# Minibinder design against a Pirellulaceae DUF4174 protein

The target is a DUF4174 domain-containing protein from Pirellulaceae.

Target sequence: MDRSARCILYETHPYWAPRLRAVAPMSAGFIEARIASEVDKLLAEESDRLLLIALRQAMSASQCAARLRQAAQAHVRWPNCQVLLLLDEEMEAWHHASFEMGSGLVFIGSQAVPRLAKTIDRLLKAFPSSEETTEVQDPLDWLPW

Starting binder: MTEEELKELKKLPIDEKIDVFVDLFAEAVEIQQKPGRNNEDKEEFEKLLKDIAQMWRIIKSDN

This is the structural model for those sequences.
Amino acid sequence: MDRSARCILYETHPYWAPRLRAVAPMSAGFIEARIASEVDKLLAEESDRLLLIALRQAMSASQCAARLRQAAQAHVRWPNCQVLLLLDEEMEAWHHASFEMGSGLVFIGSQAVPRLAKTIDRLLKAFPSSEETTEVQDPLDWLPW
Amino acid sequence: MTEEELKELKKLPIDEKIDVFVDLFAEAVEIQQKPGRNNEDKEEFEKLLKDIAQMWRIIKSDN
């Protein structure tokens, strides 16, 4: 399986997908999911994946909660599934607090796309098809996210 | 959260840990979406984010 095909981008409205496709070849291989059942099916087929969960300002608190519940349940069921949060730029207040949660886990707005693409590439190299040592990623594990 | 609260939260079944996590997050989203947030709202939001981070760690450590 191509490494970028291990990346699932879960968003209802295609905001992150076109922006990721514009910056690098690796971003072209991610799989788009638009409903929760598509995410569950993909993880059941292969659990060593990145799950990118998009949240938007327009979503209600209950909609955000539902999407996060799915992500947390997925991580518990499949511990190798790593979750990243993608917030639209209207969620700017989260930028200050993302330091508390782990800056490598939360990405806000289109200006974060280059950093997100690099993070995806780095994390995908940690999966078995990459065959590389991942000891240096531990500095972010002590952060809340 | 205090050490006693953390000890009690770590004892919860995983589904209840996730319930706590998502409820905290939803509360933070509600504060973020409030028009005219005051300093009390900012303080509560920051507390929620720390609690959210602690709950995520508890969930991740549960295997």
């Amino acid at each position: 399986m191509d490494r970028s095909a291990r990346c699932i981008l879960y968003e209802t409205h295609p905001y992150w997908a076109p922006r990721l496709r514009a910056v690098a070849p690796m971003s072209a291989g991610f799989i788009e999911a638009r409903i929760a059942s598509e995410v569950d099916k993909l993880l059941a087929e292969e659990s060593d994946r990145l799950l990118l969960i998009a949240l938007r300002q327009a979503m209600s608190a209950s909609q955000c909660a539902a999407r996060l519940r799915q992500a947390a349940q997925a991580h518990v069921r499949w511990p190798n599934c790593q979750v990243l949060l993608l917030l639209d730029e209207e969620m700017e207040a989260w930028h200050h607090a993302s330091f508390e949660m782990g800056s490598g886990l939360v990405f806000i707005g289109s200006q974060a796309v280059p950093r997100l693409a690099k993070t995806i590439d780095r994390l995908l190299k940690a999966f078995p098809s990459s065959e590389e040592t991942t000891e240096v990623q531990d500095p972010l594990d002590w952060l809340p996210w | 959260m205090t050490e006693e609260e953390l000890k009690e939260l770590k004892k919860l079944p995983i589904d209840e840990k996730i319930d706590v996590f998502v409820d905290l997050f939803a509360e933070a989203v509600e504060i973020q979406q409030k028009p005219g947030r005051n300093n009390e709202d900012k303080e509560e939001f920051e507390k929620l984010l720390k609690d959210i981070a602690q709950m995520w760690r508890i969930i991740k450590s549960d295997n």

All structures and binding effects described here are computed, not measured.

## Binder helix 2 and the target's His75 region

Due to I18V+V22M, the predicted interaction is severely undermined. In the starting binder, Ile18 rests on the target's Arg69, Ala72 and Gln73, and Val22 on its Ala65 and Arg69. The mutant cannot be placed reliably, so a poorer fit to this target helix is only an inference. Neither mutation is kept.

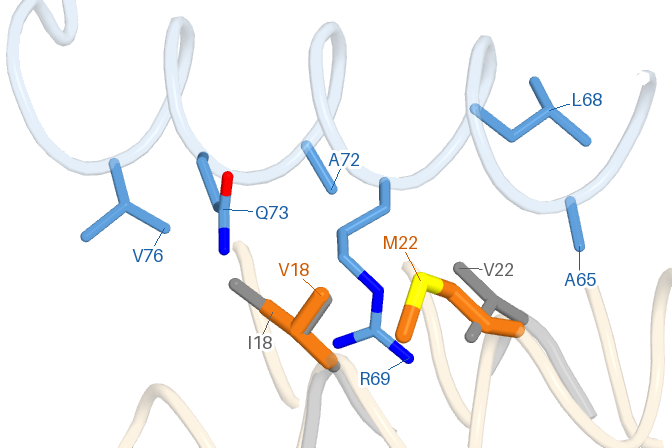
I18V+V22M overlaid on the starting pose, with old side chains gray, new ones orange and target residues, including Ala65, Arg69 and Ala72, blue. These views use one predicted model apiece and draw its polar contacts as dashes; the description keeps to bonds found in a majority of the models.

Introduced into the starting binder, V29F+K60E produces a predicted gain in binding. Val29 touches the target's Ala61, Cys64 and Trp94; the larger phenylalanine also reaches its Gln57, Met59, Ser60 and Met91. Lys60 merely leans on target His75, whereas Glu60 also hydrogen-bonds to it. Either change could be responsible, and both enter the best design so far.

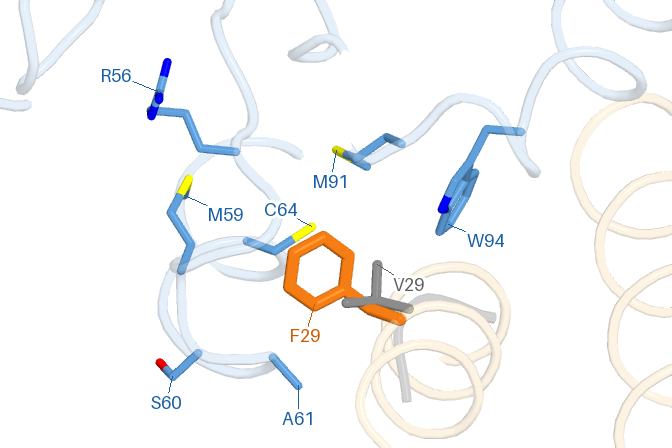
V29F among target Met59, Ala61, Cys64, Met91 and Trp94.

Swap in F21Y+Q32R and the modelled binding ends up far weaker. Phe21 sits against target Leu68 and Met101, which tyrosine only grazes, perhaps because its hydroxyl suits these nonpolar neighbors poorly. Arg32 stays on target Trp94 but lacks Gln32's backbone hydrogen bond to target Gln57. The pair is dropped.

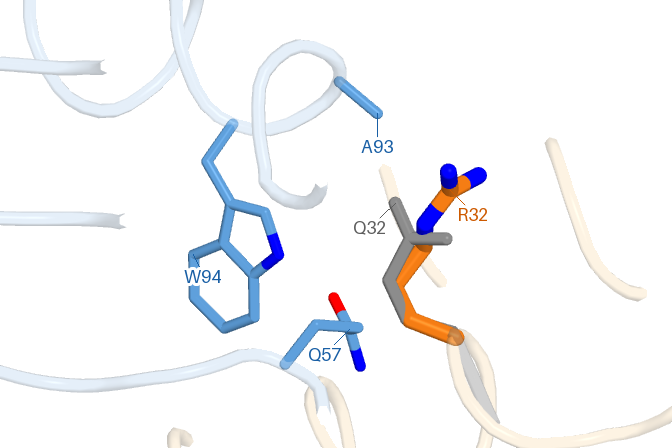
Q32R beside target Gln57, Ala93 and Trp94.

With A26L, the predicted interaction is essentially undisturbed. Alanine hardly reaches the target, while leucine meets its Ala61, Cys64 and Ala65. The binder's Phe29, Glu30 and Gln32 give up contacts in return, which may cancel the benefit. Ala26 stays.

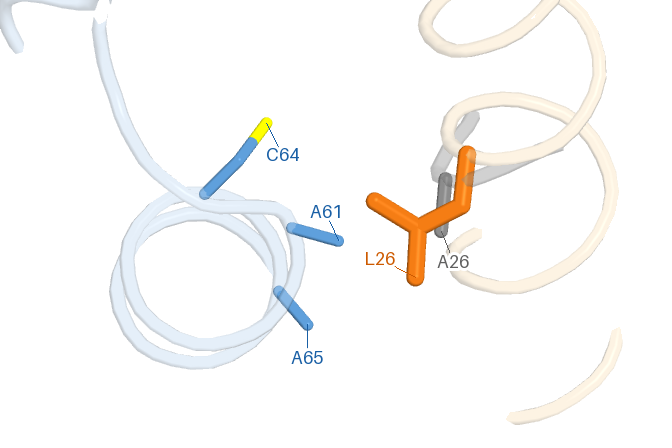
A26L facing target Ala61, Cys64 and Ala65.

## Binder helix 3 and the C-terminus

Added to the best design so far, R57H produces no net change in computed binding. Arginine and histidine both hydrogen-bond to the backbone of target Glu100, so they appear to do the same job. Arg57 is retained.

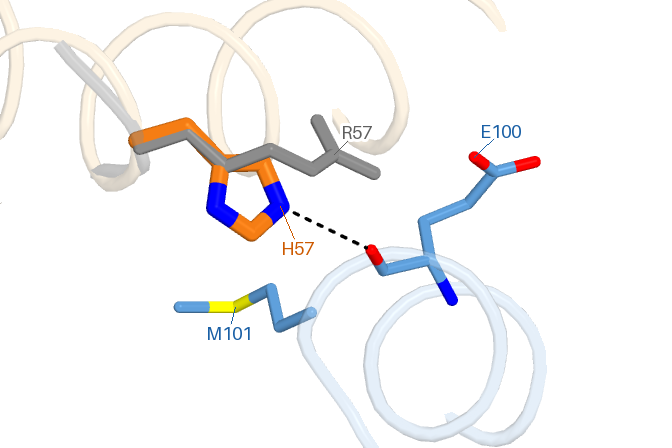
R57H near target Glu100 and Met101.

Swap in E60A+N63S and the binder is predicted to end up weaker. Alanine cannot make Glu60's hydrogen bond to target His75 and scarcely reaches that residue. Binder position 63 only brushes the target before and after, making E60A the likelier cause. Neither is adopted.

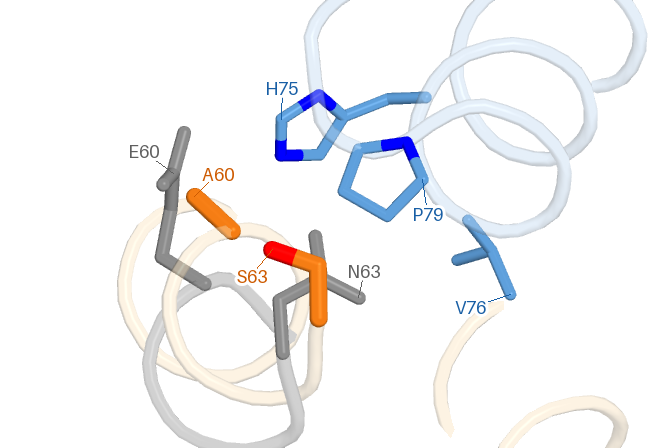
E60A+N63S alongside target His75, Val76 and Pro79.

Due to L49W+W56Y, the modelled interaction is greatly weakened. Leu49 lies on target Trp94 and His96; tryptophan here leaves the former and spreads onto target Ala97 and Met101. Tyr56 loses Trp56's hold on target Ala72 and His75, and binder Phe21 leaves target Leu68. Excess bulk at 49 or shorter reach at 56 could be at fault, and both mutations are discarded.

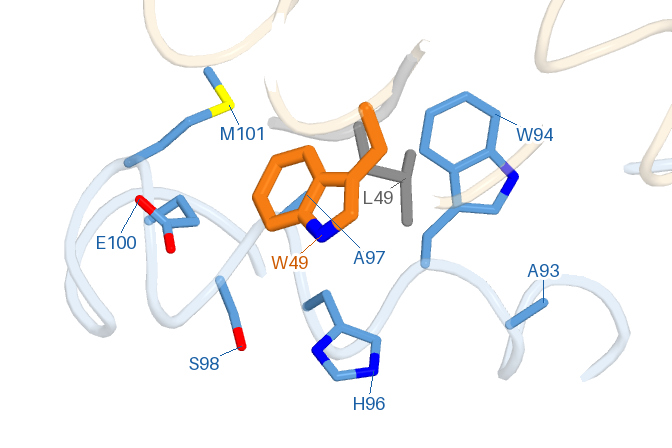
L49W with target Trp94, His96, Ala97 and Met101.

## The target's Gln57 loop and Trp94

Introduced into the best design so far, F29H+F45W produces a predicted loss in binding. His29 hydrogen-bonds to the backbone of target Met59 but gives up Phe29's packing on target Met91 and Trp94, among others. Trp45 touches target Ala93 and Trp94 just as Phe45 does, while binder Glu60 loses its hydrogen bond. The two effects cannot be separated, and the pair is set aside.

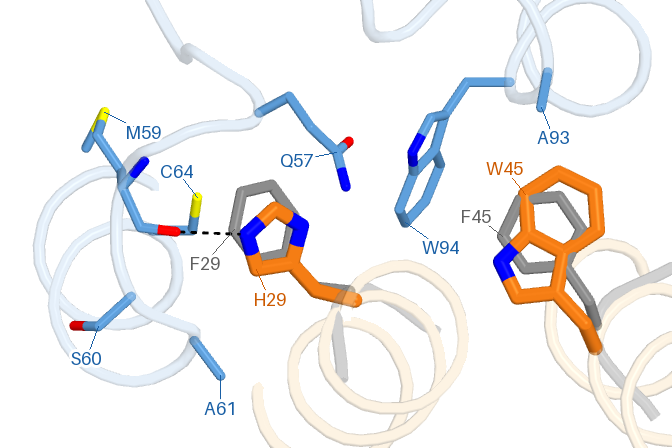
F29H+F45W around target Met59, Cys64, Ala93 and Trp94.

Swap in A28Q+F29L and the expected binding is far weaker. Ala28 sits directly against target Trp94, where glutamine may lack room, and leucine offers less surface than Phe29. No dependable bound structure emerges to test either idea, and neither mutation carries forward.

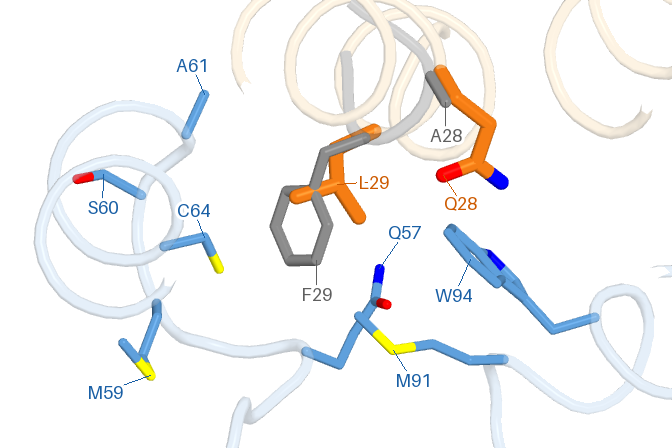
A28Q+F29L near target Met59, Cys64, Met91 and Trp94.

With Q33E+L49R, the predicted interaction is badly undermined. Gln33 hydrogen-bonds to the target backbone at Gln57 and Met59, and glutamate lacks its donor group. Arginine brings a charge to where Leu49 meets target Trp94 and His96. Both explanations are tentative because the mutant's placement is uncertain. The design is dropped.

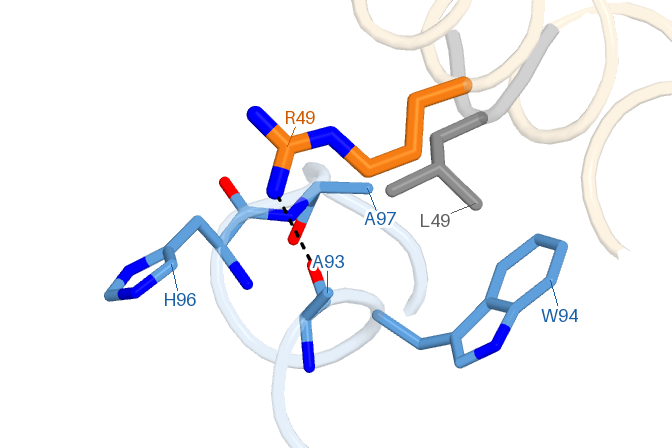
L49R beside target Ala93, Trp94, His96 and Ala97.

In the best design so far, F29V+F45D produces a large loss in computed binding. Val29 retains only target Ala61 and Cys64. Phe45 covers target Ala93 and Trp94, whereas the short, charged aspartate just skims the alanine, plausibly a poor match for this nonpolar patch. Binder Trp56 also leaves target His75. Both phenylalanines stay.

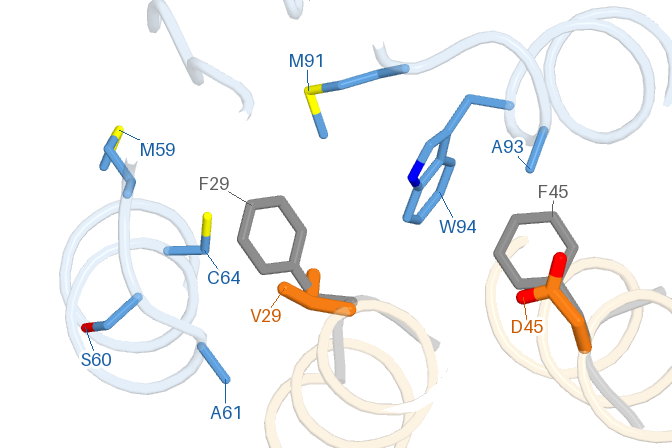
F29V+F45D with target Ala61, Cys64, Ala93 and Trp94.

Swap in I14A+F29V and the binder is predicted to bind much like the best design so far, which it does not replace. Ala14 nearly loses Ile14's contact with target Val76, and Val29 covers less than phenylalanine. Binder Asn63 may compensate, bonding to the backbone of target His75 and settling against target Pro79. Valine is thus tolerable at 29, which suggests that F45D drives the preceding loss.

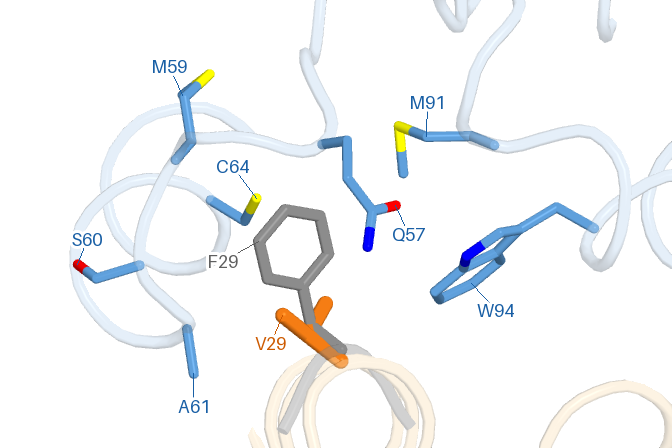
F29V among target Met59, Ala61, Cys64 and Trp94.

Due to I14V+F29Y, the modelled interaction is weakened. Val14 still touches target Val76. Tyr29 keeps phenylalanine's packing and adds hydrogen bonds to the target backbone at Arg56, Gln57 and Met59, so the local contacts do not explain the result. Losses elsewhere, including the bond from binder Glu60 to target His75, may matter. Neither mutation is kept.

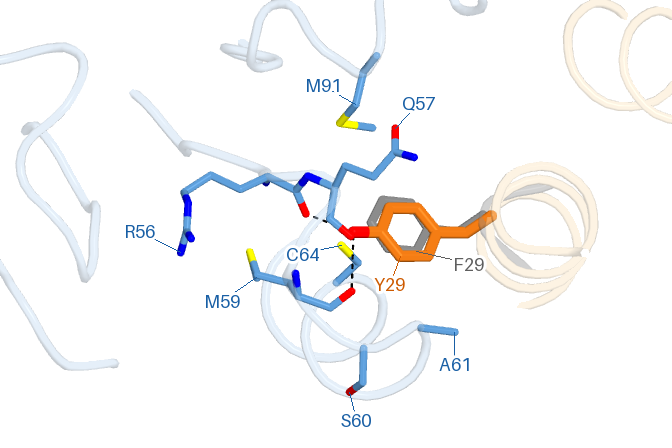
F29Y next to target Arg56, Gln57, Met59 and Met91.

## The target's Ala93 to Glu100 helix and Gln57

Introduced into the best design so far, L49V+D62S produces a predicted gain in binding, and both mutations carry forward. Val49 keeps leucine's contacts with target Trp94 and His96 and adds target Ala97 and Glu100, as though the smaller side chain lets the helices sit closer. Binder position 62 has no lasting target contact before or after, though an indirect contribution remains possible.

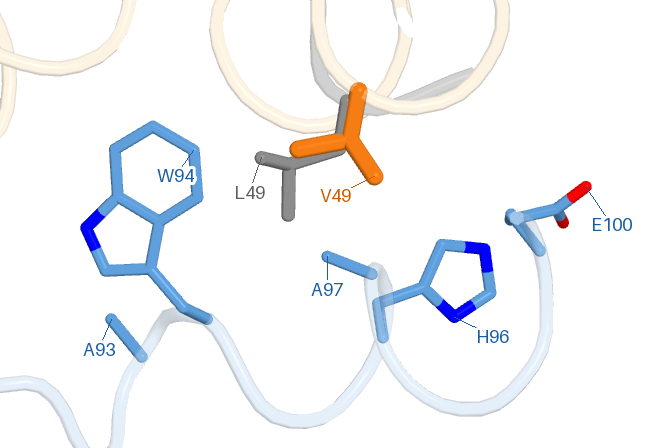
L49V facing target Trp94, His96, Ala97 and Glu100.

Swap in Q32G and the binder ends up stronger in the prediction, becoming the best design so far. At this stage Gln32 rests on target Ala93; glycine instead makes a backbone hydrogen bond to target Gln57. Binder Phe21, Phe25 and Arg37 pick up target Ala72, Leu85 and Ala93, respectively, although binder Phe29 and Trp56 shed some packing. Removing the side chain may let the whole binder reseat.

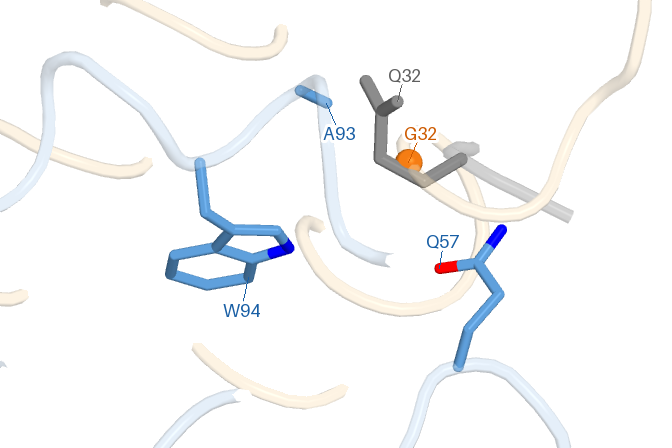
Q32G near target Gln57, Ala93 and Trp94.

Due to G32T+K50N, the predicted interaction is undermined. Thr32 hydrogen-bonds to target Gln57 in place of glycine's backbone bond, and the packing just gained by binder Phe21, Phe25 and Arg37 disappears. Lys50 lies against target Glu100, an opposite charge that the shorter, neutral asparagine hardly reaches. Either mutation could account for the loss, and both are discarded.

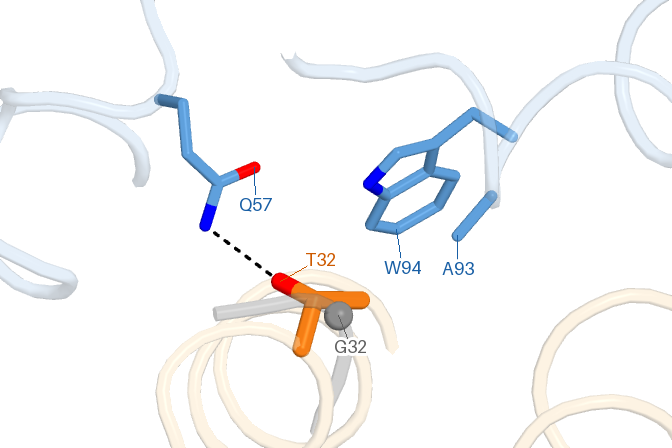
G32T beside target Gln57, Ala93 and Trp94.

## The whole interface

The best design overall carries V29F+Q32G+L49V+K60E+D62S. Its interface is modelled with confidence, and its predicted binding is far better than the starting binder's.

Final binder: MTEEELKELKKLPIDEKIDVFVDLFAEAFEIGQKPGRNNEDKEEFEKLVKDIAQMWRIIESSN

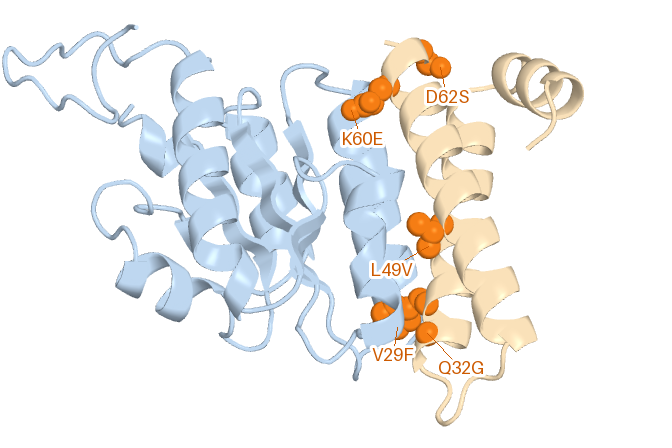
The final complex, with the target pale blue, the binder pale orange and side chains that differ from the start as orange spheres.

The predictions favor a nonpolar core with polar contacts around it. On binder helix 2, Ile18, Phe21, Val22 and Phe25 cover the target helix around Leu68 and Ala72, while the small Ala28 meets target Trp94. Phenylalanine suits binder position 29, though valine can serve. On helix 3, the aromatic Phe45 lies on target Ala93 and Trp94, the compact Val49 on target Trp94 and Ala97, and the broad Trp56 on target Ala72 and His75.

At the edges, the models favor binder Gly32, the only gain isolated to one mutation, and the amide of Gln33 against the target's Gln57 loop. Binder Asp19 and Lys50 complement the charges of target Arg69 and Glu100. Glu60 belongs to an improving pair, but its bond to target His75 is absent from the final model, where binder Asn63 bonds to that residue's backbone.

The predictions disfavor designs with a charge at binder position 45 or 49, more bulk at 28, 32 or 49, or tyrosine at 21, 29 or 56, although each of these warnings rests on paired mutations.